# Side-chain choices in a minibinder against BolA

The target is the cell division protein BolA from Acidithiobacillaceae.

Target sequence: MSKTLLEKALREALTPELLEVRDRTEAHAGHSGASEGGHYELTVVSRRFEGLSALDRHRLVYDVSARIPHIHALAIRAWTPDEHAQRAARRSTGRSRPVVL

Starting binder: PPERISEEEFVKRAKRIVELLRRGEEDEEARSLATYAGYSLYKKVRGGIMQAIVVVLGLATVGESVRPWAEYVRKNFSPEIVEVFERLLALQ

Structure prediction before any mutation:
């Protein structure tokens, strides 16, 4: 329920090209303090982040999420499509190249 | 209605987040608690400038560099809050 509401709110606010909302509450259920529910990892890829600092992107996602009940923890990755594409390209090469010249 | 948090209480909570992040390099539970504490503090703080420092803490919980914010933090916050940020920066 909260996951679906969060997804809807993020789609409405940010029109993301990619949205992953991973519920991590069960991964933490056996740890101290764990049973409060609503622990999410977010990956949000949106053109709406173009021109925004990482701070402004984080704040924007926090503000959208704060309207949804029963969300207790958020880990946020917020990228533009170009940044996300660059990360995918770097992962596929698998190495750093030394600069000669 | 939003709660008011004194600067003393804010500094206490922010220090706890930094300590959880320090432990969280080797302890997933501590890292998870840091994200919980960060978002919880964000919801309790009013005023854009105070929320900005909480967001900087939140960036750290997901492994983003906080170094780009150093001048902003040093310029806009009290010495006690700046000290918390410096501890955070030293972890990176």
């Amino acid at each position: 329920m909260s996951k679906t509401l969060l997804e809807k709110a993020l789609r409405e606010a940010l029109t993301p090209e990619l949205l992953e909302v991973r519920d991590r509450t069960e991964a933490h259920a056996g740890h101290s303090g764990a049973s409060e529910g609503g622990h999410y990892e977010l990956t949000v890829v949106s053109r709406r982040f173009e021109g925004l600092s990482a701070l402004d992107r984080h704040r924007l996602v926090y503000d959208v999420s704060a309207r949804i009940p029963h969300i207790h923890a958020l880990a946020i990755r917020a990228w533009t499509p170009d940044e996300h594409a660059q990360r995918a390209a770097r992962r596929s090469t698998g190495r750093s190249r030394p600069v000669v010249l | 209605p939003p709660e008011r948090i004194s600067e003393e209480e804010f500094v206490k909570r922010a220090k706890r987040i930094v300590e959880l992040l320090r432990r969280g390099e080797e302890d997933e539970e501590a890292r998870s608690l840091a994200t919980y504490a960060g978002y919880s503090l964000y919801k309790k703080v009013r005023g854009g400038i105070m929320q900005a420092i909480v967001v900087v803490l939140g960036l750290a919980t997901v492994g983003e560099s906080v170094r780009p914010w150093a001048e902003y933090v040093r310029k806009n916050f009290s010495p006690e809050i700046v000290e918390v940020f410096e501890r955070l920066l030293a972890l990176q």

All structures and binding changes here are computed predictions, not measurements.

## Helix 2 and the target's histidines

Design 1 makes p.Glu29Asp in binder helix 2, which probably leaves the binder holding BolA less tightly, according to the prediction. Glu29 rests against target His31. Aspartate keeps the charge but is a methylene shorter, so it may lack the reach, although the variant cannot be placed reliably enough to tell. The starting binder remains the incumbent, the best design so far.

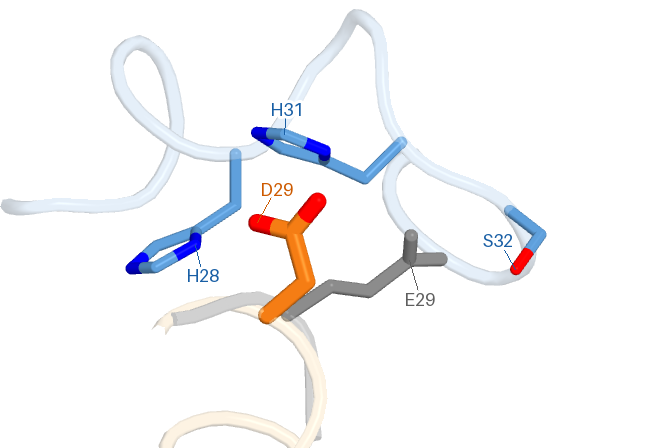
The p.Glu29Asp variant overlaid on the earlier pose, with the old side chain gray, the new one orange, and target His28, His31 and Ser32 blue. Throughout, dashed lines are the polar contacts of just the one model drawn; a bond that most other predictions lack is treated as absent in the text.

Design 2 pairs p.Tyr39Gln in helix 2 with p.Glu64Arg in a loop, and is predicted to strongly disfavor binding. Binder Tyr39 lies against target Tyr62, Ile71, His72 and Leu74 and hydrogen-bonds to the backbone of Ser65 and Ala66, while binder Glu64 has no consistent partner. The variant has no dependable docked structure. Losing the ring is the likelier cause, but the mutations are not tested separately.

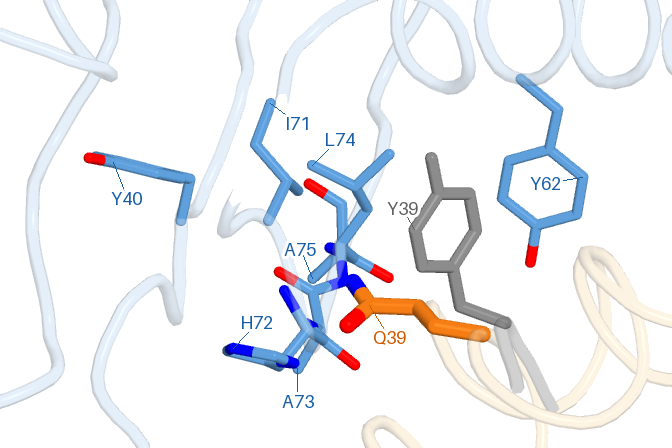
The p.Tyr39Gln mutation overlaid on the earlier pose, near target Tyr62, Ile71, His72 and Leu74.

Think of design 3, p.Tyr36Glu, as a predicted upgrade to binding. This helix 2 position switches from target His72 to His39, whose polar ring may suit a carboxylate. Elsewhere, binder Tyr42 and Gln51 engage target Arg59 in place of Gly48 and Val55, binder Val62 reaches target Arg77, and binder Lys43 loses its hydrogen bond to the target's Ile71 backbone. The benefit could come partly from this wider resettling. Glu36 is carried forward.

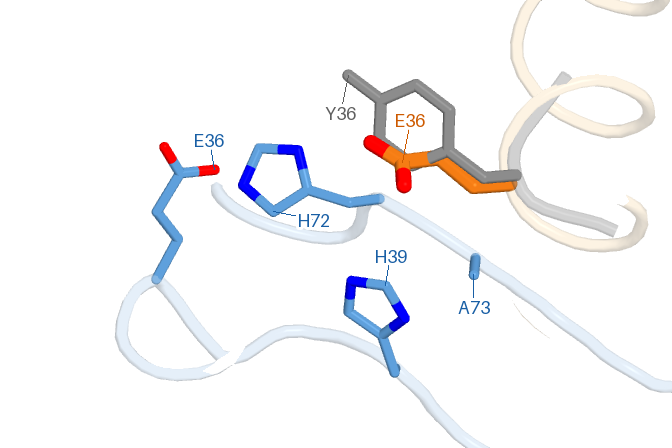
The binder's p.Tyr36Glu mutation beside target Glu36, His39, His72 and Ala73.

## The contact faces of helices 2 and 3

In design 4, the expected effect of p.Val55Phe is that binding gets neither stronger nor weaker. Val55, in binder helix 3, touches target Leu55 and His58. Phenylalanine keeps both and adds Ala54, while binder Tyr42 loses target Arg59. There seems to be room for a ring but no net reward, so Val55 stays.

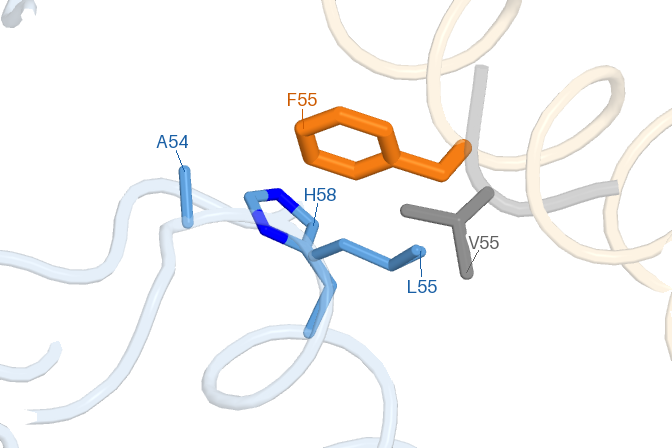
The p.Val55Phe mutation with target Ala54, Leu55 and His58.

With p.Glu36Asp, design 5, the complex is predicted to form far less readily. Glu36 leans on target His39, whereas the aspartate variant yields no trustworthy binding arrangement. Since the charge is unchanged, acidity alone does not explain glutamate's advantage, and its length or better fit to a helix may matter. The incumbent stands.

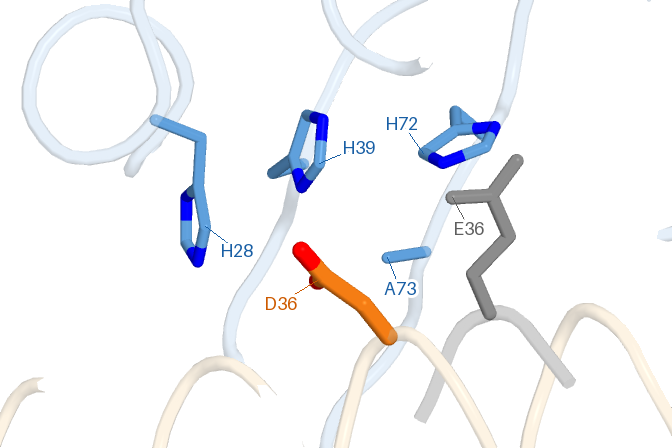
The p.Glu36Asp mutation with target His28, His39, His72 and Ala73.

Design 6 combines p.Glu36Ile and p.Tyr42Asn, which are expected to leave the binder gripping much less tightly. In the incumbent, Glu36 meets target His39, and Tyr42 contacts target Arg59 and Tyr62 while hydrogen-bonding to Asp63. Isoleucine is branched and nonpolar, and asparagine lacks tyrosine's reach. Either could be responsible, and the modelled complex is too uncertain to say which. Neither is kept.

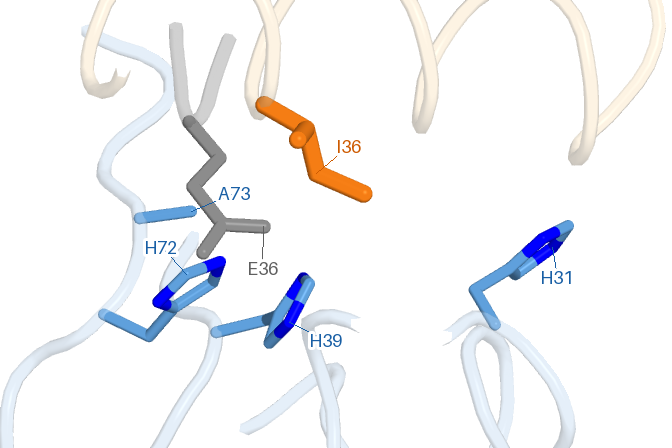
The p.Glu36Ile mutation with target His31, His39, His72 and Ala73.

Design 7 places p.Ser32Arg and p.Val55Lys within the binding region, a pair computed to heavily disfavor binding. Binder Ser32 hydrogen-bonds to target His28, and Val55 lies against target Leu55 and His58. Arginine might crowd the first site, and lysine brings a positive charge near target Arg59. No reliable pose is available to check either idea, and both mutations are dropped.

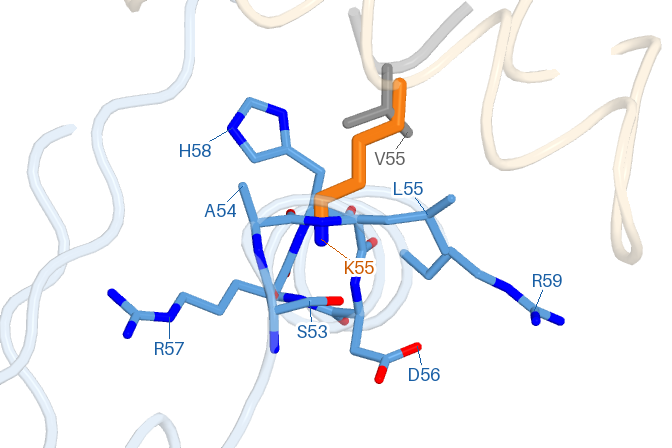
The p.Val55Lys mutation overlaid on the earlier pose, with target residues Ser53 through Arg59.

Think of design 8, p.Val55Leu with p.Trp69Tyr, as a modelled upgrade. Binder Leu55 keeps valine's contacts with target Leu55 and His58 and extends to Arg59 and Tyr62. In helix 4, Trp69 touches target Ala54, whereas Tyr69 sits against target Leu55 and hydrogen-bonds to its backbone. Binder Leu59 also gains that leucine, though Tyr42 loses target Arg59 and Val62 loses target Arg77. Fuller coverage of the target helix plausibly outweighs the losses. Both mutations enter the incumbent, their separate contributions unknown.

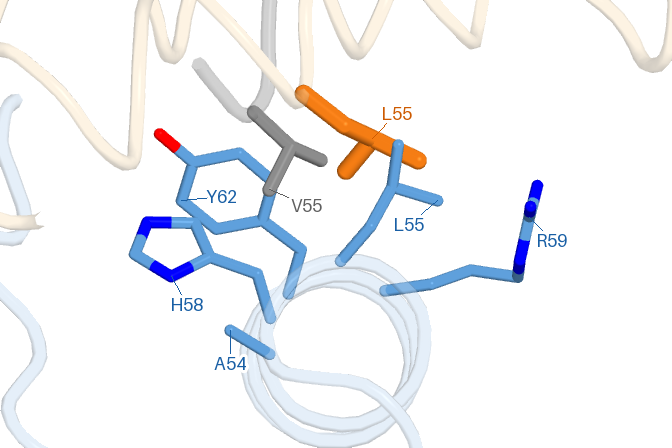
The p.Val55Leu mutation with target Ala54, Leu55, His58, Arg59 and Tyr62.

For design 9, the predicted effect of p.Thr35Ala with p.Gln51Glu is that binding gets stronger. Binder Thr35 rests on the target strand at Ala73, Leu74 and Ala75, while alanine only grazes His72 through Leu74. In helix 3, Gln51 brushes target Arg59, and Glu51 forms a salt bridge with it. Binder Val62 also regains target Arg77. The charge pair is an appealing explanation, but alanine may help too by stabilizing helix 2. Both are carried forward.

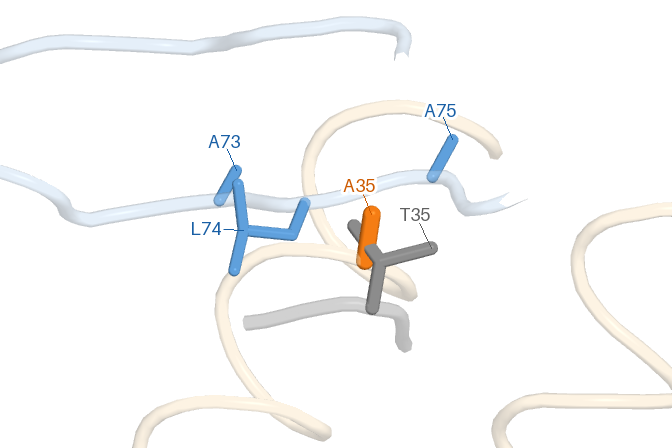
The p.Thr35Ala mutation with target Ala73, Leu74 and Ala75.

Upon p.Leu59Tyr, design 10, the modelled complex forms much less readily. Leu59 in binder helix 3 nestles against target Ala54, Leu55 and His58. Tyrosine retains Ala54 and His58 but loses the leucine, suggesting that a long, flat ring with a polar tip fits here less well than a compact aliphatic group. The incumbent keeps Leu59.

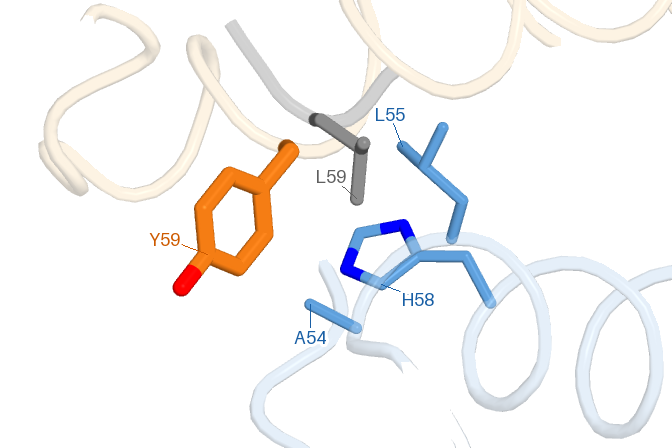
The p.Leu59Tyr mutation with target Ala54, Leu55 and His58.

## Around target Tyr62 and the neighboring strand

Design 11 carries p.Glu28Asn and p.Tyr39Trp, which by prediction leave the binder attached about as tightly as before. Asn28 gives up glutamate's salt bridge to target Arg24. Trp39 keeps tyrosine's packing partners and spreads onto target Ser65, Ala66 and Ala73, while its backbone hydrogen bonding shifts from Ser65 and Ala66 to Ile71. A gain may be cancelling a loss, or both mutations may be neutral. Neither is adopted.

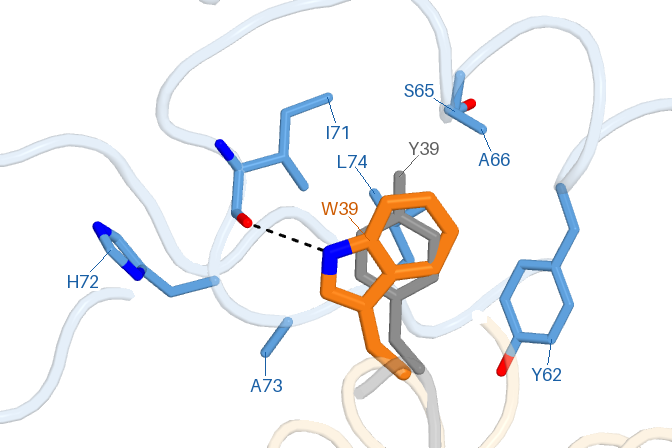
The p.Tyr39Trp mutation with target Tyr62, Ser65, Ala66 and Ile71 through Leu74.

Design 12, p.Thr61Leu within helix 3, is predicted to favor binding. Thr61 makes no lasting contact with BolA, but leucine reaches target Ala75 on the strand, plausibly extending the hydrophobic interface. The salt bridge from binder Glu28 to target Arg24 disappears, so it seems dispensable. This becomes the incumbent.

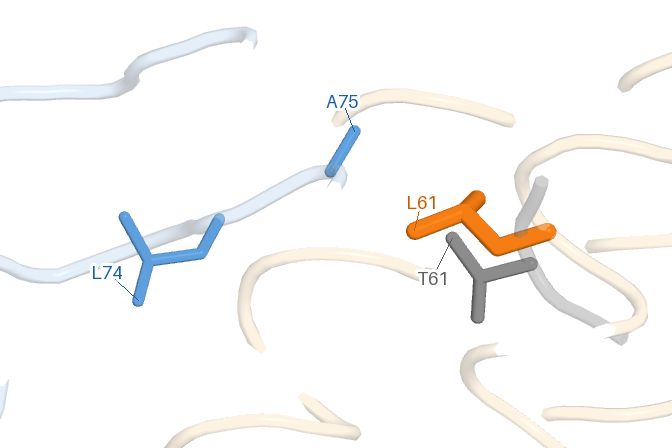
The p.Thr61Leu mutation with target Leu74 and Ala75.

Think of design 13, p.Tyr42His, as neutral for predicted binding. Histidine still lies against target Tyr62 but loses the hydrogen bond to Asp63. Among the accompanying shifts, binder Arg46 gains target Tyr62 as binder Leu55 loses it, and binder Glu51 approaches the like-charged target Asp63. A smaller ring apparently suffices even without the hydrogen bond. With nothing gained, Tyr42 stays.

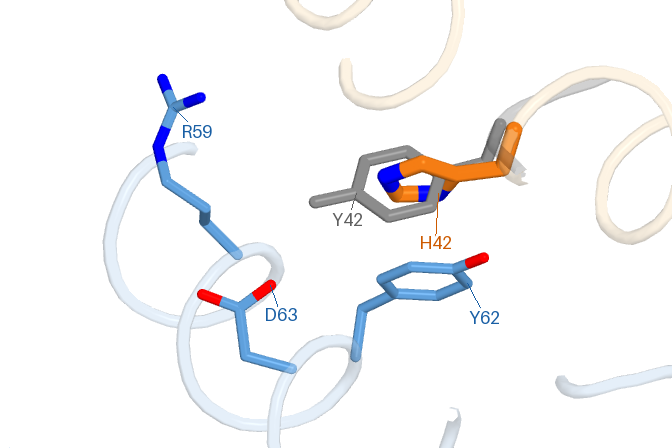
The p.Tyr42His mutation with target Arg59, Tyr62 and Asp63.

In design 14, the expected effect of p.Glu36Tyr with p.Gly58Asn is that binding gets far weaker. Binder position 36 moves from target His39 back to His72. Gly58 in helix 3 only skims target His58 and Tyr62, whereas asparagine contacts Tyr62 and hydrogen-bonds to it. Binder Glu64 also loses a salt bridge to target Arg87. Design 3 suggests that restoring tyrosine costs something, and asparagine may add crowding despite its new bond. The incumbent holds.

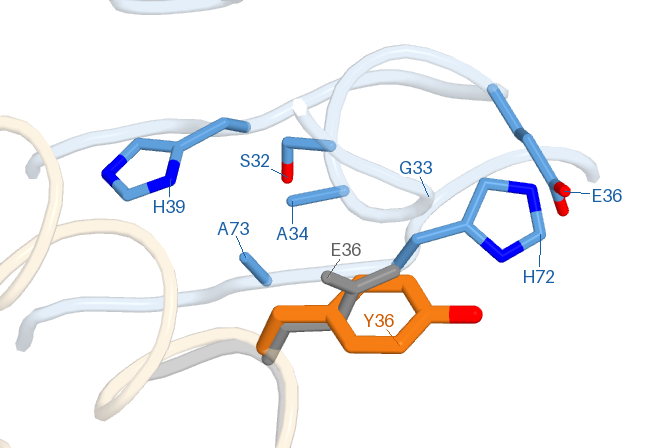
The p.Glu36Tyr mutation with nearby target residues, including Gly33, His39, His72 and Ala73.

With p.Glu51Phe and p.Val62Glu, design 15, the complex is computed to form far less readily. Phe51 still touches target Arg59 but cannot pair with its charge. Binder Val62 covers target Ala75, Ile76 and Arg77, and glutamate trades Arg77 for His58 while hydrogen-bonding to the Ile76 backbone. Binder Arg46, Leu55 and Leu61 lose target Asp63, His58 and Ala75, respectively. Broken salt bridges and a partly buried carboxylate could both contribute. Neither mutation is kept.

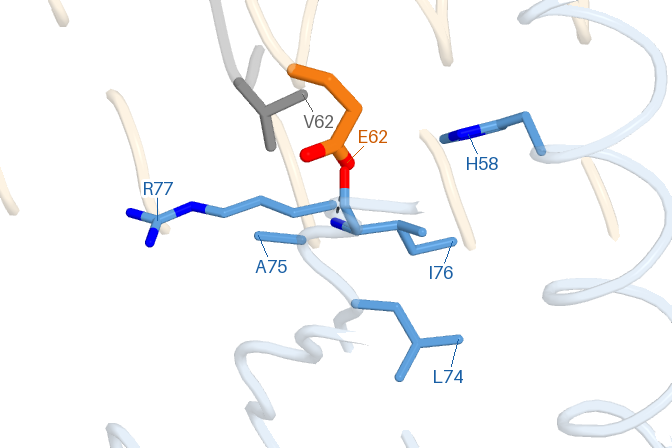
The p.Val62Glu mutation with target His58 and Leu74 through Arg77.

Design 16 joins p.Arg46Pro with p.Leu55Phe, and the prediction is that they leave the binder much more loosely bound. Proline removes the loop's salt bridge to target Asp63 and constrains the backbone. Phe55 gains target Ala54 but loses Arg59 and Tyr62. Binder Leu59 also comes away from target Ala54 and Leu55, and Tyr39 loses its bond to the target's Ala66 backbone. Phenylalanine matches valine in design 4, so its bulk alone may not explain this drop. Both mutations are discarded.

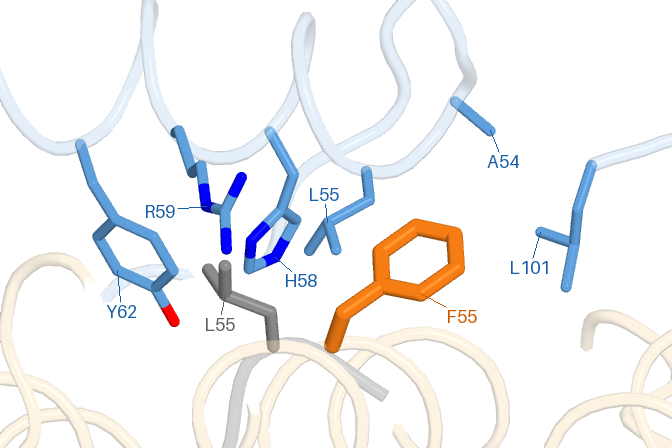
The binder's p.Leu55Phe mutation with target Ala54, Leu55, His58, Arg59 and Tyr62.

## The whole interface

The best overall is design 12, which has a confidently modelled interface and is predicted to bind far better than the start. It carries p.Thr35Ala, p.Tyr36Glu, p.Gln51Glu, p.Val55Leu, p.Thr61Leu and p.Trp69Tyr.

Its sequence: PPERISEEEFVKRAKRIVELLRRGEEDEEARSLAAEAGYSLYKKVRGGIMEAIVLVLGLALVGESVRPYAEYVRKNFSPEIVEVFERLLALQ

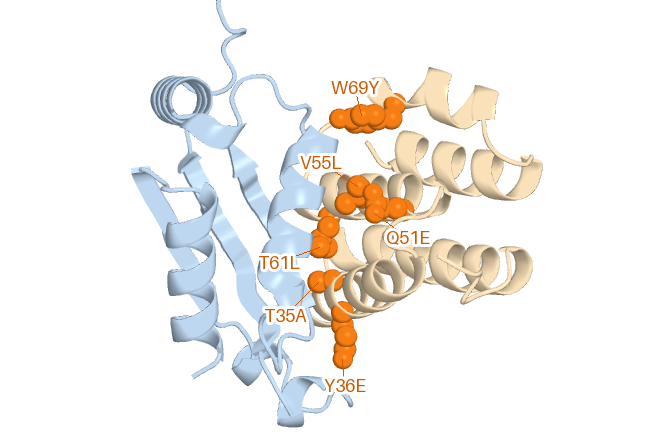
The final complex, with the target pale blue, the binder pale orange, and side chains that differ from the start as orange spheres.

The predictions favor an aliphatic face on binder helix 3, with Leu55 and Leu59 against the target helix and Leu61 and Val62 on the strand around target Ala75. In helix 2, they favor Glu36 beside target His39 and rings at 39 and 42 around target Tyr62, where Trp39 and His42 appear tolerated. The best design also pairs binder Glu51, Arg46 and Glu64 with target Arg59, Asp63 and Arg87, respectively, and makes hydrogen bonds through Ser32 and Tyr69. Of the adopted mutations, only Glu36 and Leu61 show their predicted benefit in isolation.

The clearest things to avoid in the binder are shortening Glu29 or Glu36 to aspartate and putting tyrosine at 59. On the weaker evidence of paired mutations, the predictions also favor keeping 32 and 58 small, 39 and 42 aromatic, 55 and 62 uncharged, and the salt bridges at 46 and 51 intact.